# Varying a nanobody against a 2-oxoglutarate oxidoreductase subunit

The target is the gamma subunit of a bacterial 2-oxoglutarate oxidoreductase, and the binder is a nanobody (VHH).

Target sequence: MLTKCMFSGSGGQGSALMAKLVCLASIKEGLKVVMTQTYGIEQRGGDSTAYVIVSDGPIGSPIVEKDATVAVALSKSIYDLCFEGTAPGGTLFCNTSLVEEPRAPEGFVQVGLPVSDMAMEAGSVRSANMVMLGAVLARTGLLKLETVEQVLTETMGAKKPALLEMNIKALHTGYEAGLKG

Starting design: EVQLLESGGGEVQPGGSLRLSCAASGFTVSSYFMSWYRQAPGKQREWVSTIFFFGFPVYAESVKGRFTISRDNAKNTLYLQMSSLRAEDTAVYYCAKSEIFYFGVDKPEQAVDYWGQGTLVTVKP

Every structure and binding outcome here is computed, and none is measured. Residues are numbered sequentially along each chain, not by an antibody scheme.

The starting binder lays CDR3 along a target strand and its adjoining loop. Binder Glu99, Phe101 and Phe103 form backbone hydrogen bonds with target Gln37, Met35 and Val33, respectively. In CDR2, Phe52, Phe54 and Phe56 cover a helical surface around target Lys20, Cys23 and Leu24, while Phe33 of CDR1 rests on target Met35.

## 1. F53I+V58Y

Binder Phe53 lies against target Gln37, and Val58, also in CDR2, grazes target Ile27. Together, the changes make predicted binding far worse. The variant cannot be placed reliably on the target, so there are no contacts to show which change is responsible. The starting design stays.

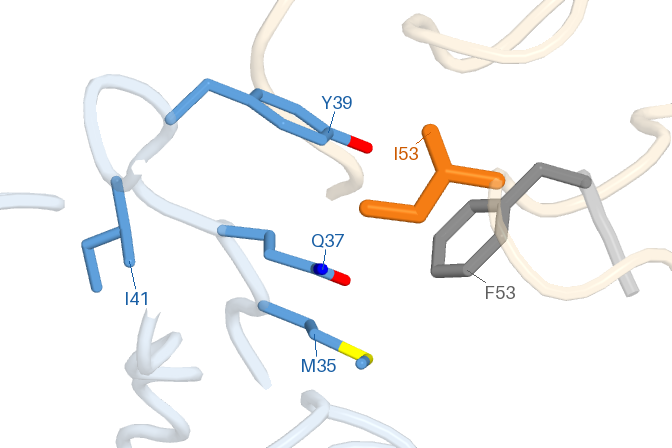
F53I near target Met35, Gln37 and Tyr39, with the old side chain gray, the new one orange and target residues blue. Here and below, any dashes link polar atoms that lie close in one sampled model; a bond that most other predictions lack is treated as absent in the text.

## 2. E99D+Y102V

In CDR3, Glu99 bonds to target Gln37 through its backbone, and Tyr102 covers target Val34 and Pro62. The modelled variant looks neither better nor worse than the starting design and is not kept. Asp99 only brushes target Thr36, Val102 retains Val34 alone, and binder Gly104 loses its hydrogen bond to target Lys32. The tyrosine ring seems dispensable.

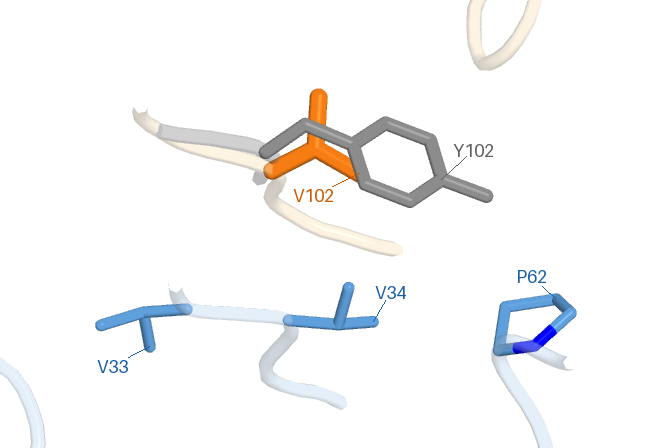
Y102V beside target Val33, Val34 and Pro62.

## 3. F52W+E99A

Binder Phe52 touches target Cys23, Leu24 and Met35, while Glu99 pairs with the backbone of target Gln37. These changes are predicted to hinder binding and are dropped. No dependable bound arrangement emerges. Tryptophan may be too bulky beside the helix, though the alanine could also contribute.

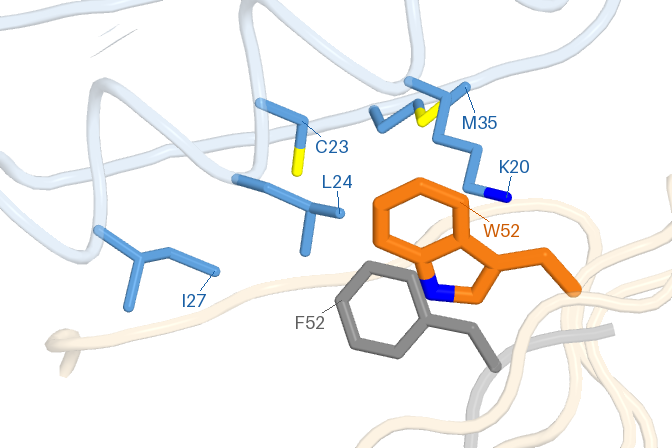
F52W among target Lys20, Cys23, Leu24, Ile27 and Met35.

## 4. F52A+Y102R

This variant replaces the binder rings that meet target Cys23, Leu24 and Met35 (Phe52) and target Val34 and Pro62 (Tyr102). With both changes present, the binder's hold is expected to stay about the same, and neither is kept. Ala52 has no steady contact, while Arg102 retains Val34 and hydrogen-bonds to the backbone of target Ile59. Either Phe52 adds little or the arginine offsets its loss.

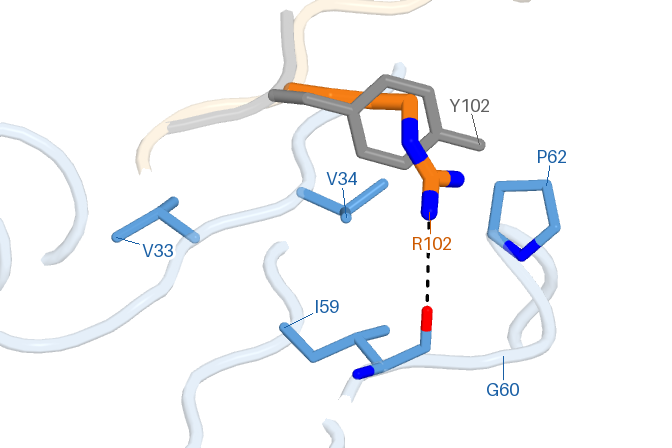
Y102R with target Val34, Ile59 and Pro62.

## 5. I100M+Y102V

Binder Ile100 and Tyr102 both touch target Pro62, and the tyrosine also meets target Val34. The variant should, by prediction, bind about as well as the starting design, which stays. Met100 spans target Thr36 and Pro62, Val102 keeps only Val34, and binder Gly104 again loses its bond to target Lys32. The longer side chain at 100 brings no evident net gain.

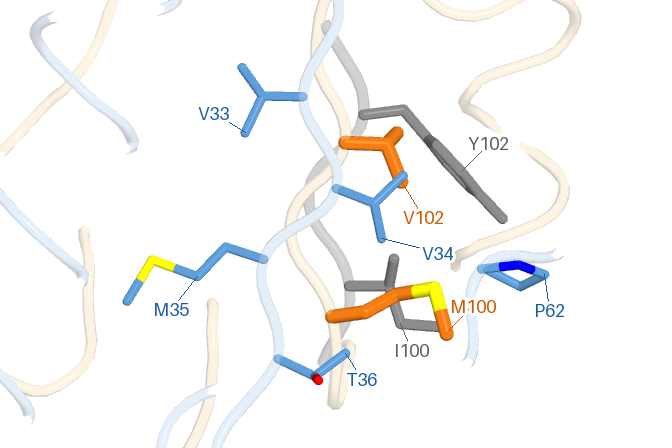
I100M+Y102V against target Val34, Thr36 and Pro62.

## 6. Y32S+F53P

Tyr32 in CDR1 skims target Gln37, which binder Phe53 contacts more fully. The changes leave predicted binding much as it was and are set aside. Ser32 makes no lasting contact, and Pro53 only just reaches Gln37, suggesting that neither ring is essential in this arrangement.

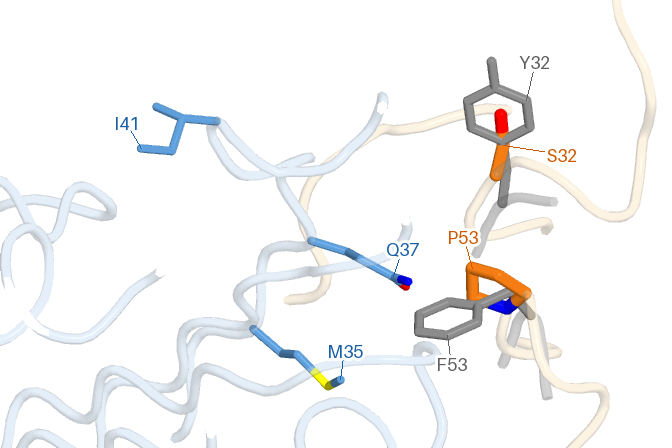
Y32S+F53P near target Met35, Gln37 and Ile41.

## 7. S31K+V105F

Ser31 in CDR1 makes a backbone hydrogen bond to target Gln37, and Val105 in CDR3 scarcely reaches target Lys32. The modelled variant looks like a better binder and becomes the best design so far.

Lys31 keeps the backbone bond. Phe105 spreads over target Lys32, Val34 and Ile59, although binder Gly104 loses its bond to Lys32. The ring probably helps by covering nonpolar surface that valine cannot reach, but the two changes are not tested separately.

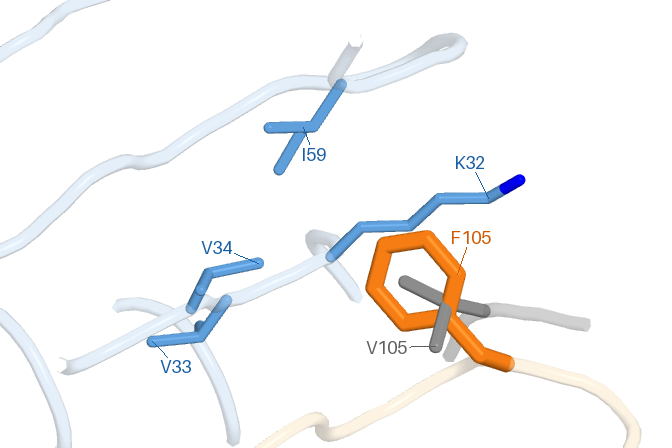
V105F beside target Lys32, Val34 and Ile59.

## 8. F53E+F103I

Binder Phe53 meets target Gln37, while Phe103 leans on target Ile27 and pairs with the backbone of target Val33. The changes are predicted to hinder binding severely and are discarded. The binder finds no convincing position. A beta-branched isoleucine may cover Ile27 poorly, or a charge at 53 may be costly to bury.

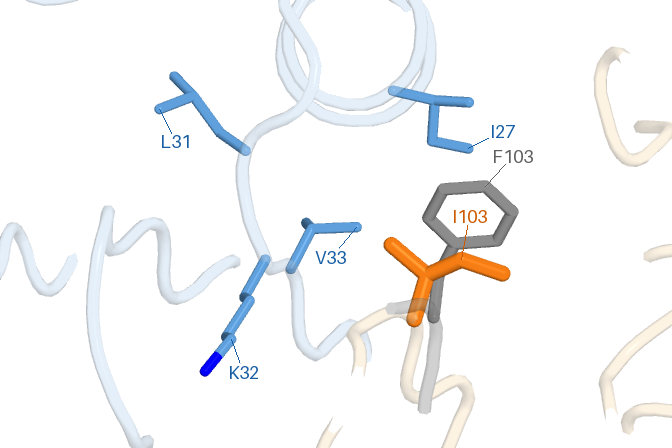
F103I near target Ile27, Leu31, Lys32 and Val33.

## 9. F56V+I100V

In the best design so far, Phe56 touches target Lys20, Leu24 and Thr155, and Ile100 touches target Thr36 and Pro62. With both valines present, the predicted grip holds about steady, and the variant is not adopted. Val56 keeps only Leu24 and Val100 only Thr36, so the lost contacts seem to matter little.

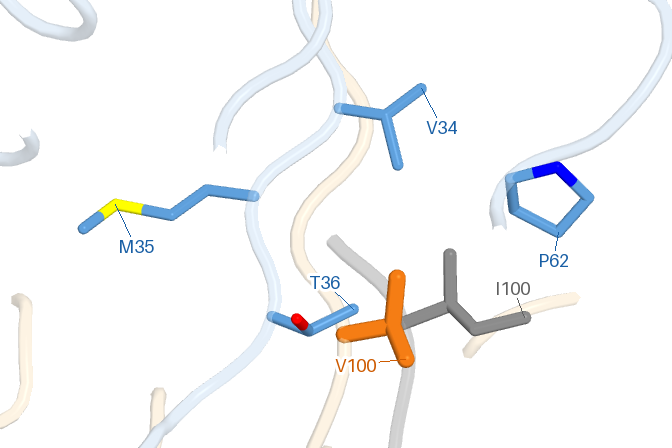
I100V with target Val34, Thr36 and Pro62.

## 10. Y32K+G104E

Binder Tyr32 lightly contacts target Gln37 and Tyr39, and Gly104 sits at the edge of target Lys32. The variant is expected to bind far less tightly than the best design so far and is dropped. Its placement is too uncertain to read contacts. Glycine may permit a CDR3 turn that glutamate strains, though the new lysine could also be at fault.

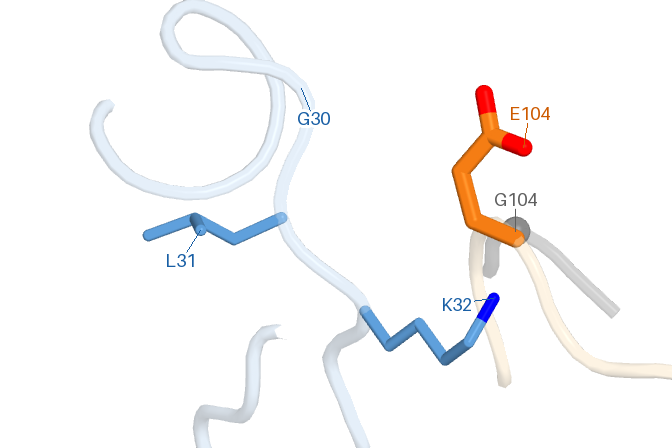
G104E next to target Gly30, Leu31 and Lys32.

## 11. I100T+Y102E

Binder Ile100 rests on target Thr36 and Pro62, and Tyr102 on target Val34 and Pro62. The changes make no clear difference to computed binding and are not retained. Thr100 hydrogen-bonds to Thr36, Glu102 still meets Val34, and binder Phe101 gains contact with target Ile27. Both sites apparently accept polar groups, perhaps because they remain partly exposed to water.

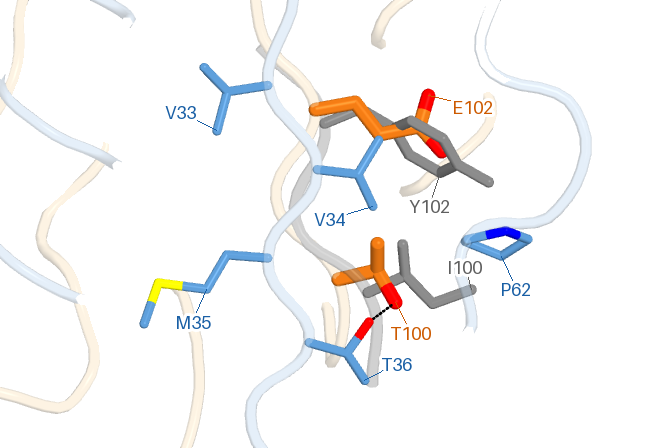
I100T+Y102E along target Val34, Thr36 and Pro62.

## 12. F56T+I100Y

Binder Phe56 covers target Lys20, Leu24 and Thr155, while Ile100 meets target Thr36 and Pro62. In the prediction, this variant looks level with the best design so far, which stays. Thr56 keeps Leu24 and hydrogen-bonds to Lys20, possibly compensating for the lost ring. Tyr100 has the same partners as isoleucine, and binder Phe101 picks up target Ile27.

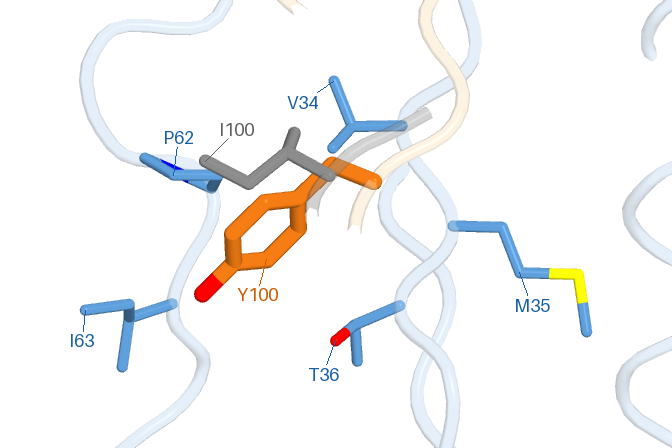
I100Y near target Thr36, Pro62 and Ile63.

## 13. E99N+I100L

Binder Glu99 pairs with the backbone of target Gln37, and Ile100 lies on target Thr36 and Pro62. The changes are computed to be neutral for binding and are left behind. Asn99 and Leu100 preserve those contacts, while binder Phe101 gains target Ile27 and binder Phe56 loses target Lys20. The charge at 99 appears unnecessary, as fits a backbone interaction.

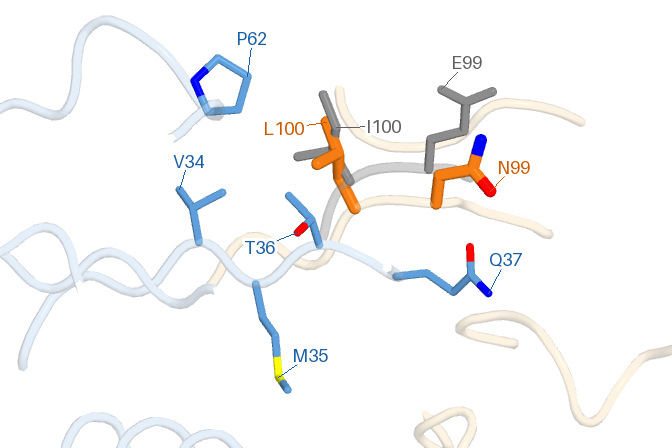
E99N+I100L beside target Thr36, Gln37 and Pro62.

## 14. F53L+I100F

Binder Phe53 contacts target Gln37, and Ile100 contacts target Thr36 and Pro62. With these changes, the binder's hold is predicted to loosen, so they are not kept.

Leu53 retains Gln37, and Phe100 adds target Val34 and Ile63. Elsewhere, binder Phe54 trades target Met35 for Ala16, binder Phe56 leaves target Leu24 and Thr155, and binder Val58 meets Leu24. Binder Lys64 also nears target Lys28. The disturbed CDR2 and the neighbouring positive charges may outweigh the added contacts.

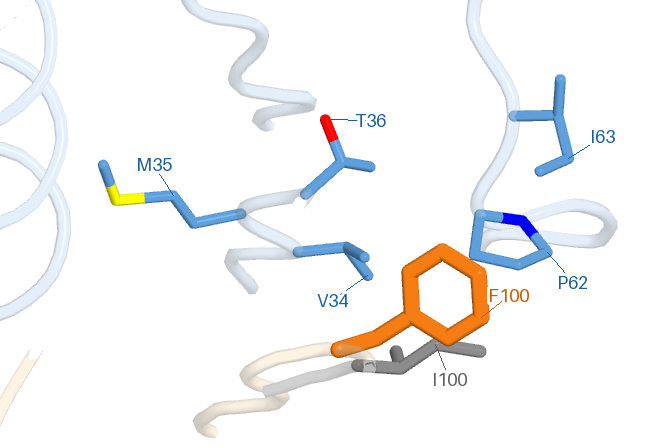
I100F among target Val34, Thr36, Pro62 and Ile63.

## 15. F52L+E99P

Binder Phe52 now touches target Cys23 and Met35, and Glu99 has its backbone bond to target Gln37. The variant is expected to bind more tightly and becomes the best design so far.

Leu52 only grazes target Cys23 and Leu24, and Pro99 skims target Met35, Thr36 and Gln37. Binder Phe101 gains target Ile27, while binder Phe56 loses target Lys20. These contacts do not explain the gain. Proline may stiffen CDR3 in a useful shape, but its effect cannot be separated from the leucine's.

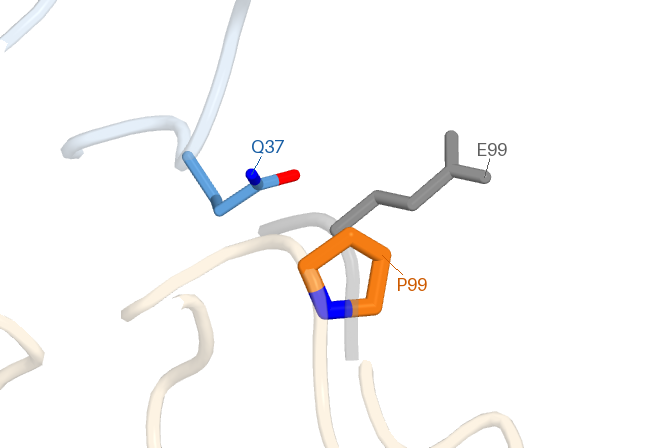
E99P beside target Gln37.

## 16. F101L+A111G

Binder Phe101 touches target Cys23 and Ile27 and pairs with the backbone of target Met35. Ala111, later in CDR3, has no steady target contact. The changes make predicted binding far better, and both are carried forward.

Leu101 keeps only the backbone bond, and Gly111 has no steady contact either. Binder Phe53 now lies on target Lys20, Cys23, Leu24 and Met35. A smaller residue at 101 may let CDR2 settle against the helix, or glycine may relax CDR3. Neither effect is isolated.

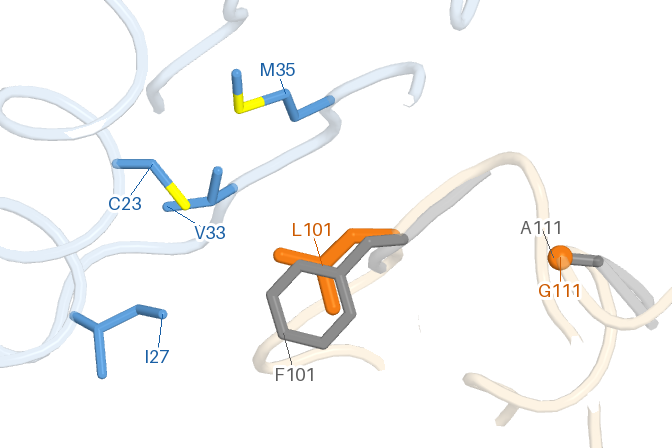
F101L+A111G with target Cys23, Ile27, Val33 and Met35.

## 17. F33L+P99S

In the best design so far, Phe33 covers target Met35, Thr36 and Gln37, and Pro99 bonds to the Gln37 backbone. The changes are predicted to hinder binding and are dropped. Leu33 has no stable contact, while Ser99 keeps the bond. Lost aromatic coverage, a more flexible CDR3, or both could account for the decline.

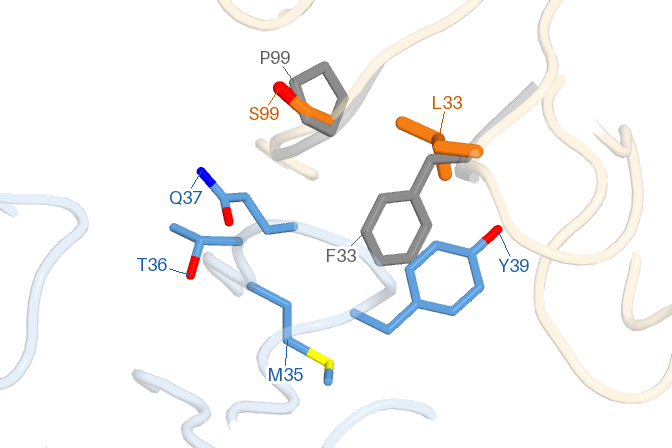
F33L+P99S near target Met35, Thr36, Gln37 and Tyr39.

## 18. K31E+F53N

Binder Lys31 makes a backbone bond to target Gln37 and lies against target Tyr39, while Phe53 covers target Lys20, Cys23, Leu24 and Met35. With both changes, the modelled hold loosens, and the variant is not kept. Glu31 retains the bond but loses Tyr39, and Asn53 merely brushes Gln37. Taking the ring off a largely nonpolar patch is a plausible cost, though the charge reversal may contribute.

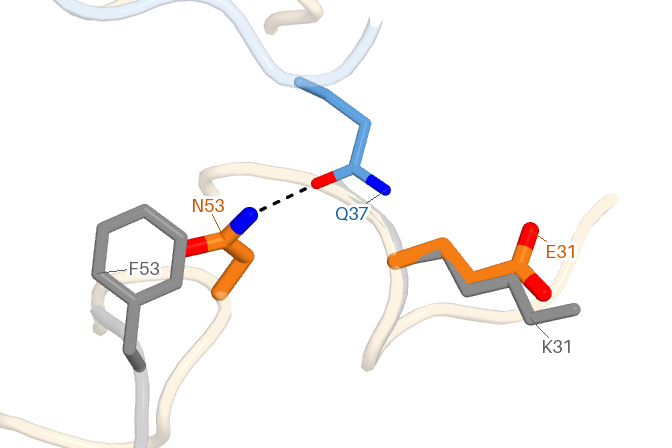
K31E+F53N near target Gln37, with the old binder laid onto the new pose.

## The resulting design and what the target favors

The best design overall is variant 16, carrying S31K+F52L+E99P+F101L+V105F+A111G. It is predicted to bind far better than the starting design, and its interface is modelled with confidence.

Final design: EVQLLESGGGEVQPGGSLRLSCAASGFTVSKYFMSWYRQAPGKQREWVSTILFFGFPVYAESVKGRFTISRDNAKNTLYLQMSSLRAEDTAVYYCAKSPILYFGFDKPEQGVDYWGQGTLVTVKP

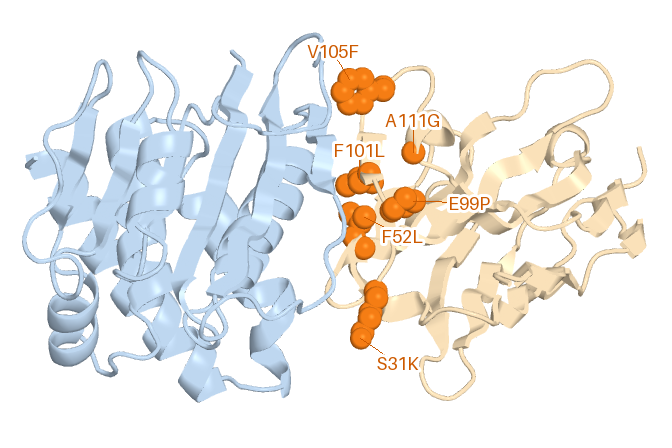
The whole final complex, with the target pale blue, the binder pale orange and side chains that differ from the start as orange spheres.

The predictions favor a CDR3 whose backbone at 99, 101 and 103 pairs with target Gln37, Met35 and Val33. The preferred loop has a rigid proline at 99, leucine at 101, Phe103 on target Ile27, and Phe105 over target Lys32, Val34 and Ile59. Around it, binder Phe53 and Phe54 cover the helical face near target Lys20 and Leu24, Phe33 covers target Met35 to Gln37, and Lys31 meets target Tyr39. Leu52 and Gly111 complete the design. Every gain comes from paired changes, so individual credit remains uncertain.

Binder positions 56, 100 and 102 tolerate smaller or polar side chains in the designs where they are varied, and extra bulk at 100 brings no predicted benefit. The predictions disfavor variants that put tryptophan at 52 or replace Phe33, Phe103 or Gly104, along with most that replace Phe53, although each also carries a second change. Overall, they favor keeping the backbone pairing and flanking it with well-fitted nonpolar side chains, which need not be the largest available.